# A helical minibinder against a Tistrella ArsR family regulator

## The starting interface

The starting design is an 80-residue minibinder that lays two helices against an ArsR family transcriptional regulator from Tistrella. All structures and binding outcomes here are computer predictions, not measurements.

Target: MTERDLTDRMDPAAGRRLAILRILIDQDGAANESVIGTNLWALQYRGLASAPDTVRADLDHLRDAGLVRTDWYRGMVMGAEITPRGRLYLRRQVPAVPGVAYPLIGD

Starting binder: GKKEKIEKLLEENKKHVDWLTKLHEKRIKTLKKIIEDQKDKMGPEEHEEFAKKVMKIAQDSFEKNLKEAEEKTEKEIEEV

Computed backbone of the complex, before any changes:
């Protein structure tokens, strides 16, 4: 087991961030933090894992990795849109990035 | 003038509400799929309770977003 494999196993946020990309696809490419949070809760990410601050931090991470773009609508709510790179990530057509799980073949 | 600024703010609120509504319609469709995908992973009573809770959370979240948009617009109008 490599050091990278241990890090991925110990970073549950990586799976959550991949799920956010999938949620965005299911929302026709875009959603706000409220929609993302509800979907995460339904996907069994409970407690703080679907809380607004956690969603915002996850979206910041995905934006910094180039997988989503983010905006604050009227200064009130964070929105996100998956980028072309994010869509390619879900197809394994760009390299894995730290802190975001890499989709399994057939996902 | 003030009247034109207020009319612009009301138009922005209408666009915001329309956007929230469209996002919520998509959320409901996605959540129904998630609920159905979980059907064989829990008992029938647990699944019904899960479905009711997911839909209530989504509805409460939508209503909160609408209230926040209305309150933001009211504050902006007061500042004109």
């Amino acid at each position: 087991m490599t050091e990278r494999d241990l890090t991925d196993r110990m970073d549950p946020a990586a799976g959550r961030r991949l799920a956010i990309l999938r949620i965005l696809i299911d929302q026709d490419g875009a959603a706000n933090e409220s929609v993302i949070g509800t979907n995460l809760w339904a996907l069994q990410y409970r407690g703080l894992a679907s809380a607004p601050d956690t969603v915002r931090a996850d979206l910041d991470h995905l934006r910094d990795a180039g997988l989503v773009r983010t905006d604050w609508y009227r200064g009130m709510v964070m929105g996100a849109e998956i980028t072309p790179r994010g869509r390619l990530y879900l197809r394994r057509q760009v390299p894995a990035v730290p802190g975001v799980a890499y989709p399994l073949i057939g996902d | 003038g003030k009247k034109e600024k207020i009319e612009k703010l009301l138009e922005e609120n209408k666009k915001h509400v329309d956007w929230l509504t469209k996002l919520h319609e998509k959320r409901i469709k996605t959540l129904k799929k998630i609920i159905e995908d979980q059907k064989d992973k829990m008992g029938p009573e647990e699944h019904e309770e899960f479905a009711k809770k997911v839909m209530k959370i989504a509805q409460d979240s939508f209503e909160k977003n609408l209230k926040e948009a209305e309150e933001k617009t009211e504050k902006e109008i007061e500042e004109v």

Binder helix 1 runs from the target's Y73 and R74, past Q27 and D28, to A42 and L43. Helix 2 returns over the target's W41 and S34 to R74. Each variant is compared with its parent, the best design so far.

## Contacts around target D28, M76 and A42

K26E replaces a binder lysine that packs against target Q27 and forms a salt bridge with D28. With K26E in place, predicted binding falls sharply. No reliable pose emerges, probably because the glutamate and target D28 repel each other.

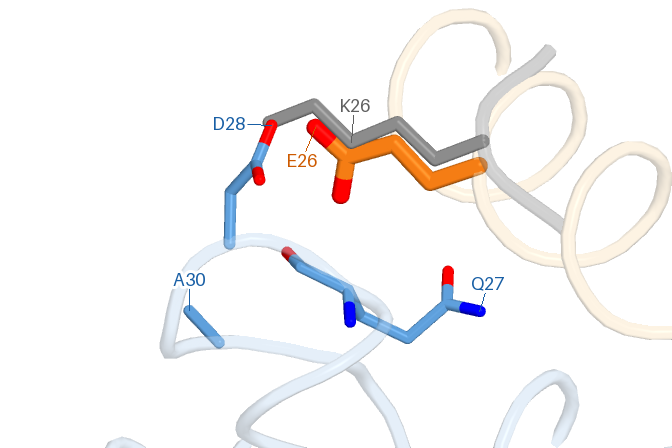
K26E on the parent's pose near target Q27, D28 and A30, with the old side chain gray, the new one orange and target residues blue. Throughout, dashed lines are the polar contacts of just the one model drawn; the description keeps to bonds found in a majority of the models.

E68A shortens a side chain that only grazes target M76. The variant's predicted association is on par with the parent's. Alanine grazes M76 too, suggesting that the glutamate contributes little. The parent stays.

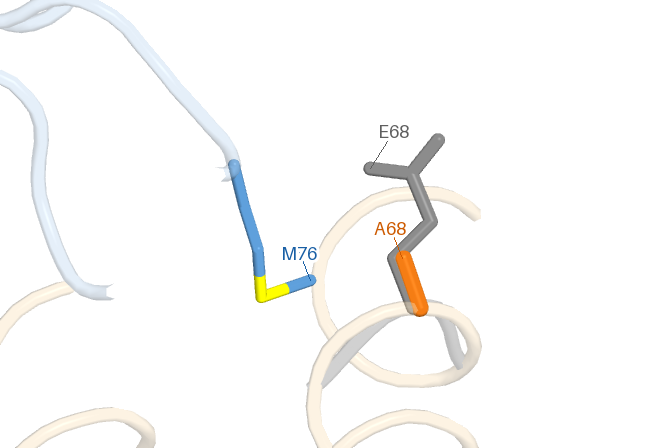
E68A beside target M76.

V54T changes a valine lying against target W41 and A42. The change increases predicted affinity, and this variant becomes the parent. Threonine, similar in shape but more polar, keeps only the W41 contact, so the contacts do not explain the gain.

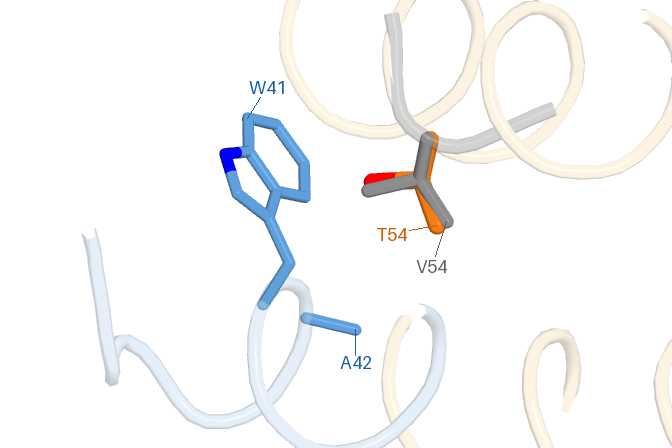
V54T with target W41 and A42.

I34E replaces an isoleucine resting on target A42 and L43. The variant loses heavily on predicted affinity. It has no dependable pose, likely because a charged group is costly to bury against these nonpolar side chains.

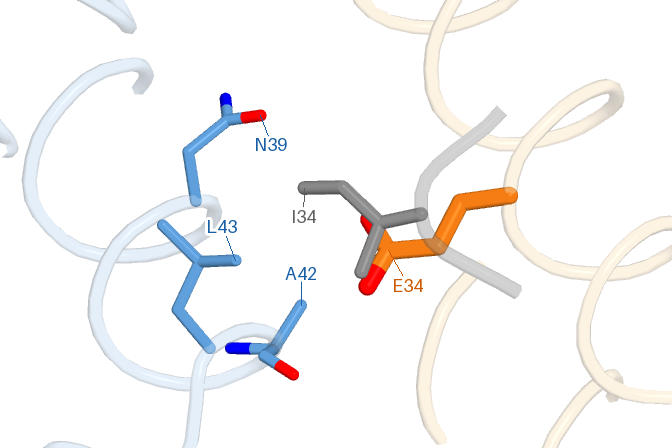
I34E near target N39, A42 and L43.

## The target's S34–A42 helix and its flanks

In H16F+R27N+N65D, the original histidine contacts target Y73, R74 and M76, hydrogen bonding to R74. The arginine touches target V35 and hydrogen bonds to Q27, S34 and T38, while the asparagine bonds to S34. With these substitutions, predicted binding rises, and all three are carried forward.

F16 gives up the hydrogen bond but extends its packing to target V77. N27 bonds to target T38 and N39, and D65 keeps the S34 bond. Binder N13 now bonds to target R74, while binder K26 loses its salt bridge. Broader aromatic packing and a compact polar side chain at 27 may both help, but their effects cannot be separated.

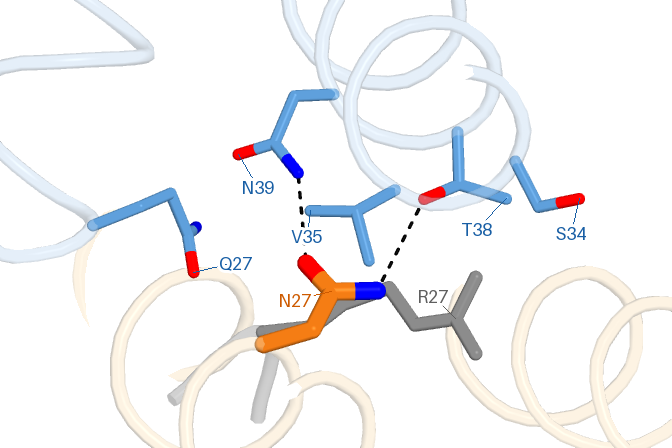
R27N among target Q27, S34, V35, T38 and N39.

N27D+F50L+A69I alters the asparagine bonded to target T38 and N39, a phenylalanine on W41 and A42, and an alanine just reaching R74 and M76. Association is predicted to be less favorable than the parent's. I69 packs against R74 and M76, but D27 loses the T38 bond and L50 only skims the target. Either loss could matter, since aspartate lacks asparagine's hydrogen bond donor and leucine offers tryptophan no ring.

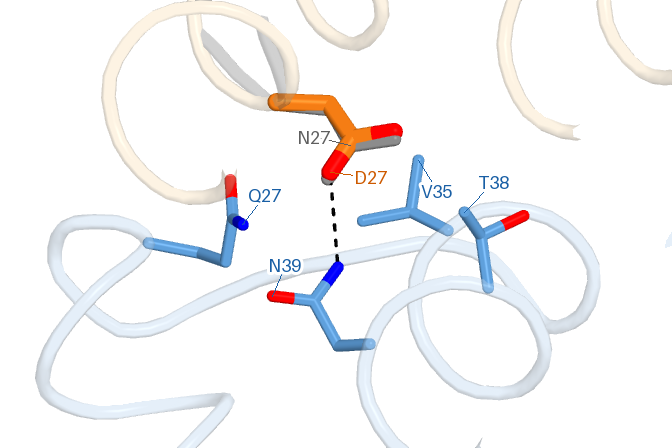
N27D with target Q27, V35, T38 and N39.

T30L+L31H+A69V replaces a threonine hydrogen bonded to target Q27 and the D26 backbone, a leucine on N39, and the same alanine. Together they decrease predicted affinity. H31 gains a bond to the target's T38 backbone and V69 meets M76, but L30 can only pack where threonine made hydrogen bonds. Losing that hydroxyl is one possible cause. Both variants that enlarge position 69 also lose the bond from binder N13 to target R74.

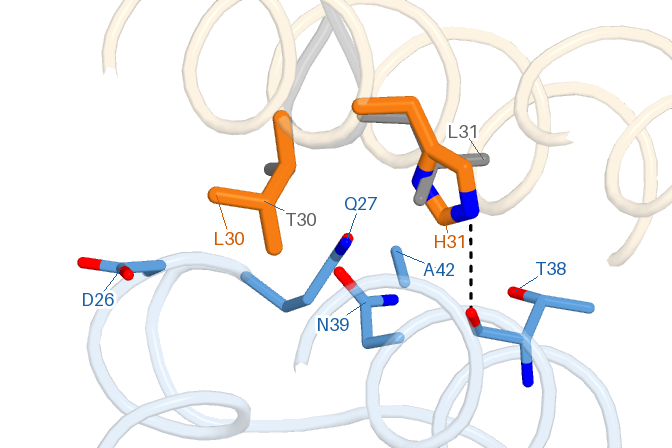
T30L and L31H near target D26, Q27, T38, N39 and A42.

K33R changes a lysine with no lasting target contact. The variant ties on predicted affinity and is not kept. Arginine only brushes target D26, probably too lightly to matter.

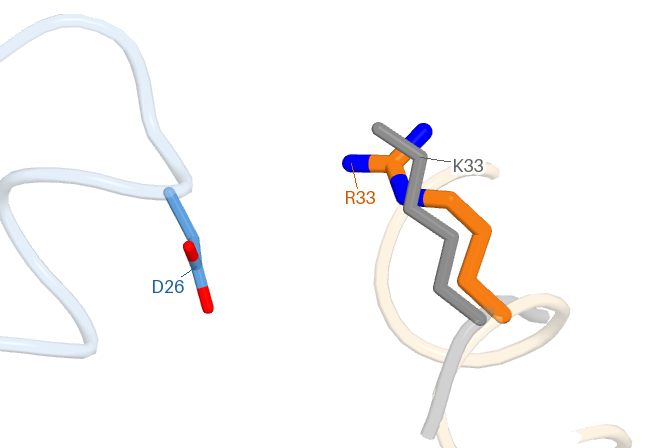
K33R beside target D26.

I57T replaces an isoleucine packed against target T38 and W41. Predicted binding stays level, and the parent stands. Threonine scarcely reaches either residue, while binder A58 picks up T38, suggesting that the isoleucine's packing is dispensable.

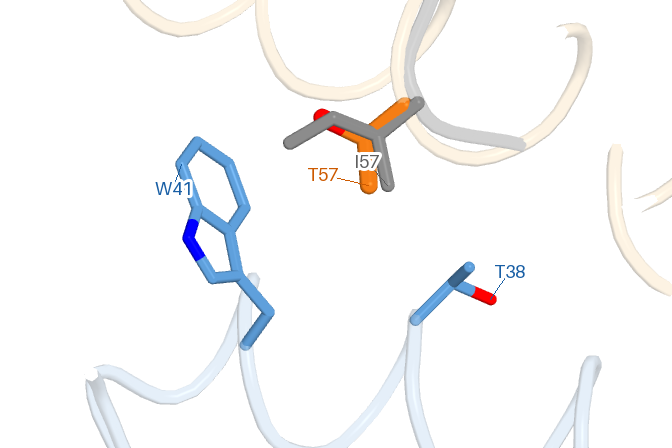
I57T with target T38 and W41.

## From target N39 to the R74 loop

L31G+E68K+E76A changes the leucine on target N39, the glutamate grazing M76, and a glutamate salt bridged to R74. Predicted association is strongly disfavored relative to the parent. No credible pose remains. Glycine may destabilize helix 1, and the other substitutions make the binder more positive near target R74, but no single cause is isolated.

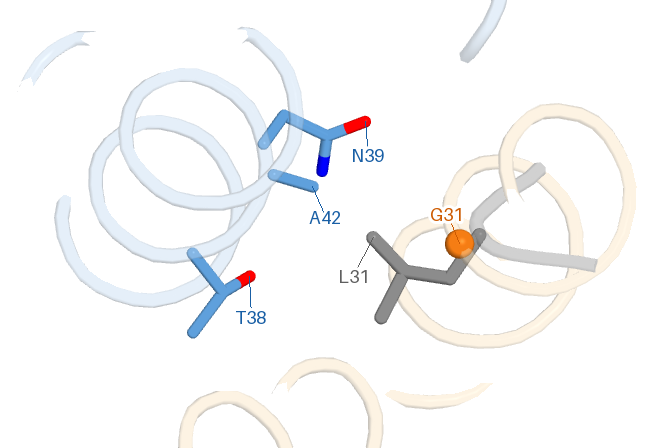
L31G on the parent's pose near target T38, N39 and A42.

F16Y adds a hydroxyl to the ring that contacts target Y73, R74, M76 and V77. It leaves predicted affinity essentially unchanged, so phenylalanine stays. Tyrosine packs only on Y73, but new contacts elsewhere, including a hydrogen bond from binder D65 to target N32, may compensate.

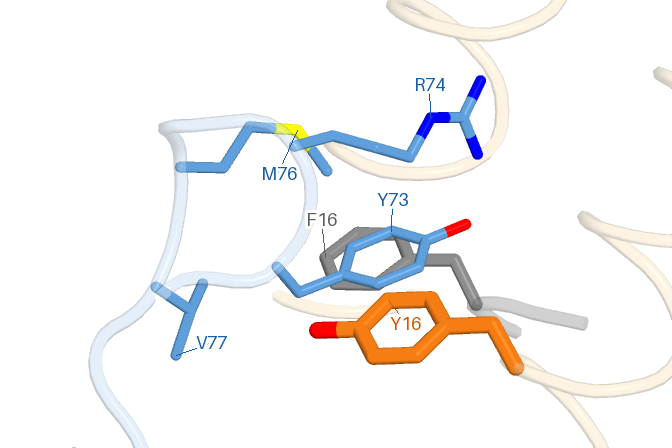
F16Y among target Y73, R74, M76 and V77.

## Target W41, Q27 and the surrounding surface

K33R+I57R+E68N changes the lysine without a steady partner, the isoleucine on target T38 and W41, and the glutamate near M76. This variant wins on predicted affinity and becomes the parent. R57 lies against target W41 and binder A58 meets T38, while R33 and N68 remain marginal. Arginine can pair favorably with an aromatic ring, and K33R alone made no difference, so I57R is a plausible contributor, though it is not tested alone.

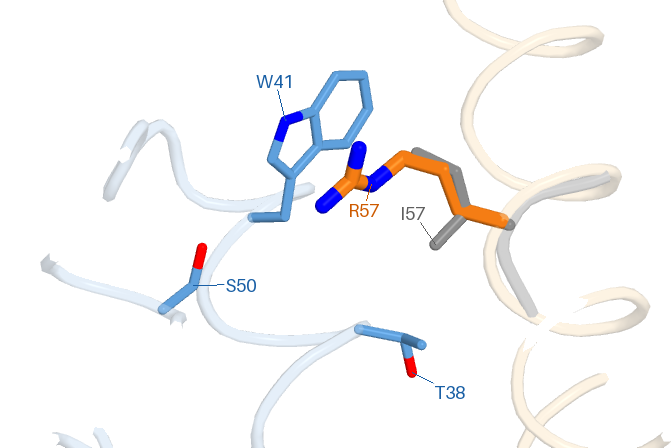
I57R near target T38, W41 and S50.

K26P replaces the lysine, which now packs on target Q27 and D28 and bonds to the Q27 backbone. Predicted binding holds level, and the lysine stays. Proline makes only faint contact with Q27. The lysine's contacts thus seem expendable, which points to negative charge as the problem with K26E.

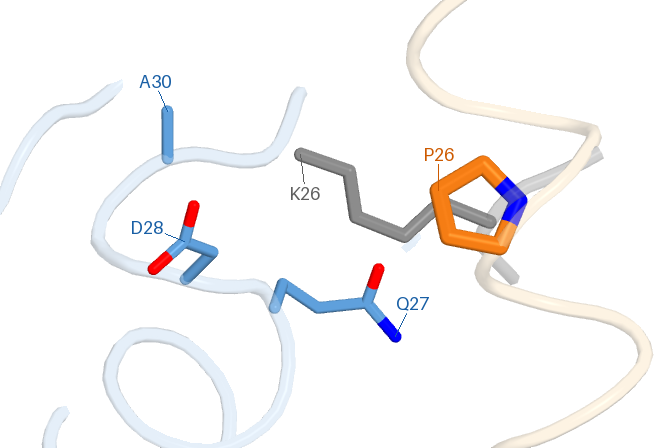
K26P near target Q27, D28 and A30.

L20I+K26T+E76I changes that lysine, a leucine grazing target N32 and V77, and the glutamate paired with R74. The parent is favored over this variant in predicted association. I20 remains peripheral, T26 packs on Q27, and I76 hardly reaches R74. Since position 26 tolerates proline, the lost salt bridge is a likelier cause.

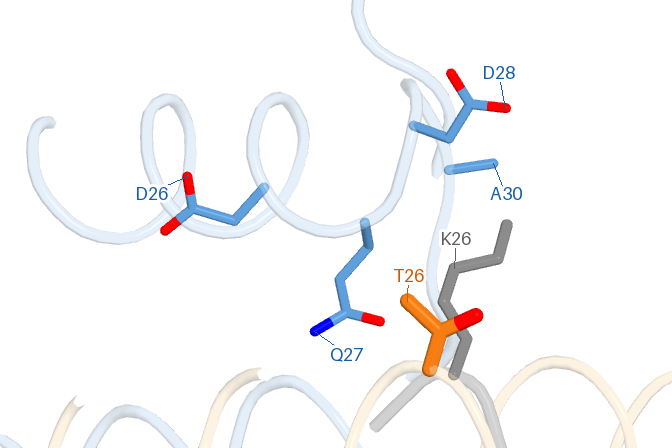
K26T with target D26, Q27, D28 and A30.

## Polar contacts and helix packing

N13L+D65H+K72M replaces three binder residues that hydrogen bond, respectively, to target R74, S34 and the R74 backbone. The combination decreases predicted affinity. L13 only brushes R74, H65 packs on target V77, and M72 retains the lysine's contact with M76. Packing apparently cannot make up for the lost hydrogen bonds.

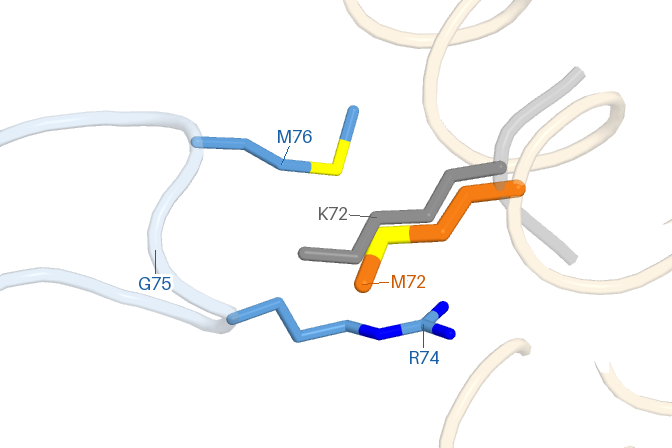
K72M beside target R74, G75 and M76.

F16G+L31M+D65A alters the ring on target Y73, R74, M76 and V77, the leucine on N39, and the aspartate bonded to S34. The variant loses by a wide margin on predicted affinity. No trustworthy pose is found. Exchanging a large ring for flexible glycine is a likely cause, although the other substitutions may contribute.

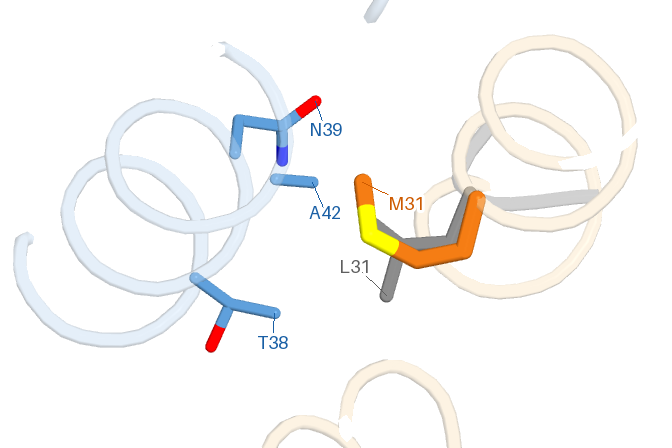
L31M near target T38, N39 and A42.

R57P replaces the arginine lying on target W41. With it, predicted binding falls steeply. Proline just grazes T38, and binder S61 and I34 lose their contacts with target S34 and L43. Because threonine was tolerated here, distortion of helix 2 is a better explanation than lost packing alone.

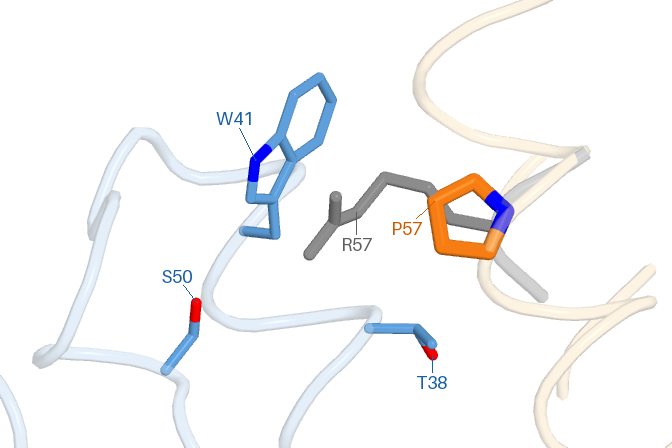
R57P near target T38, W41 and S50.

## The resulting interface

The best design carries H16F+R27N+K33R+V54T+I57R+N65D+E68N and is predicted to bind far better than the start.

Its sequence: GKKEKIEKLLEENKKFVDWLTKLHEKNIKTLKRIIEDQKDKMGPEEHEEFAKKTMKRAQDSFEKDLKNAEEKTEKEIEEV

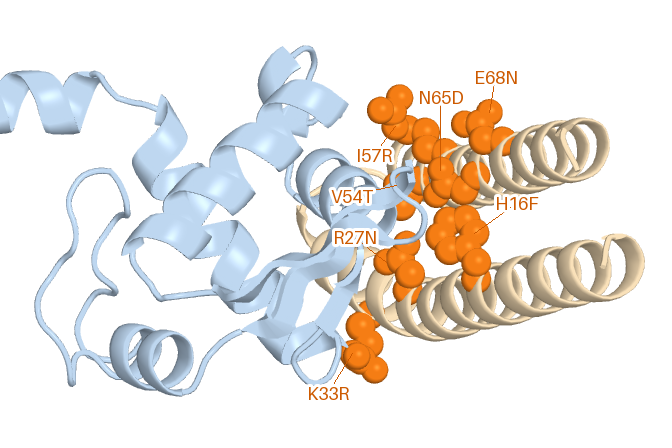
The whole final complex, with the target pale blue, the binder pale orange and side chains that differ from the start as orange spheres.

The predictions favor nonpolar packing at both ends of the site. Aromatic binder residues at 16 and 19 cover target Y73 and V77, while I34 rests on A42 and L43. Binder F50, K53 and R57 lie against target W41, and threonine is preferred to valine at nearby position 54.

Polar partners are favored elsewhere, though this evidence comes mostly from combined substitutions. Binder N27 and T30 hydrogen bond with target Q27, with N27 also reaching T38 and N39. Binder S61 and D65 bond to target S34. Around target R74, binder N13, K72 and T73 supply hydrogen bonds and E76 supplies the opposite charge.

Binder positions 33 and 68 appear tolerant of the single substitutions tried. The predictions argue against glutamate at 26 or 34 and proline at 57 and, less directly, against glycine at 16 or 31 and removing the polar partners of target R74.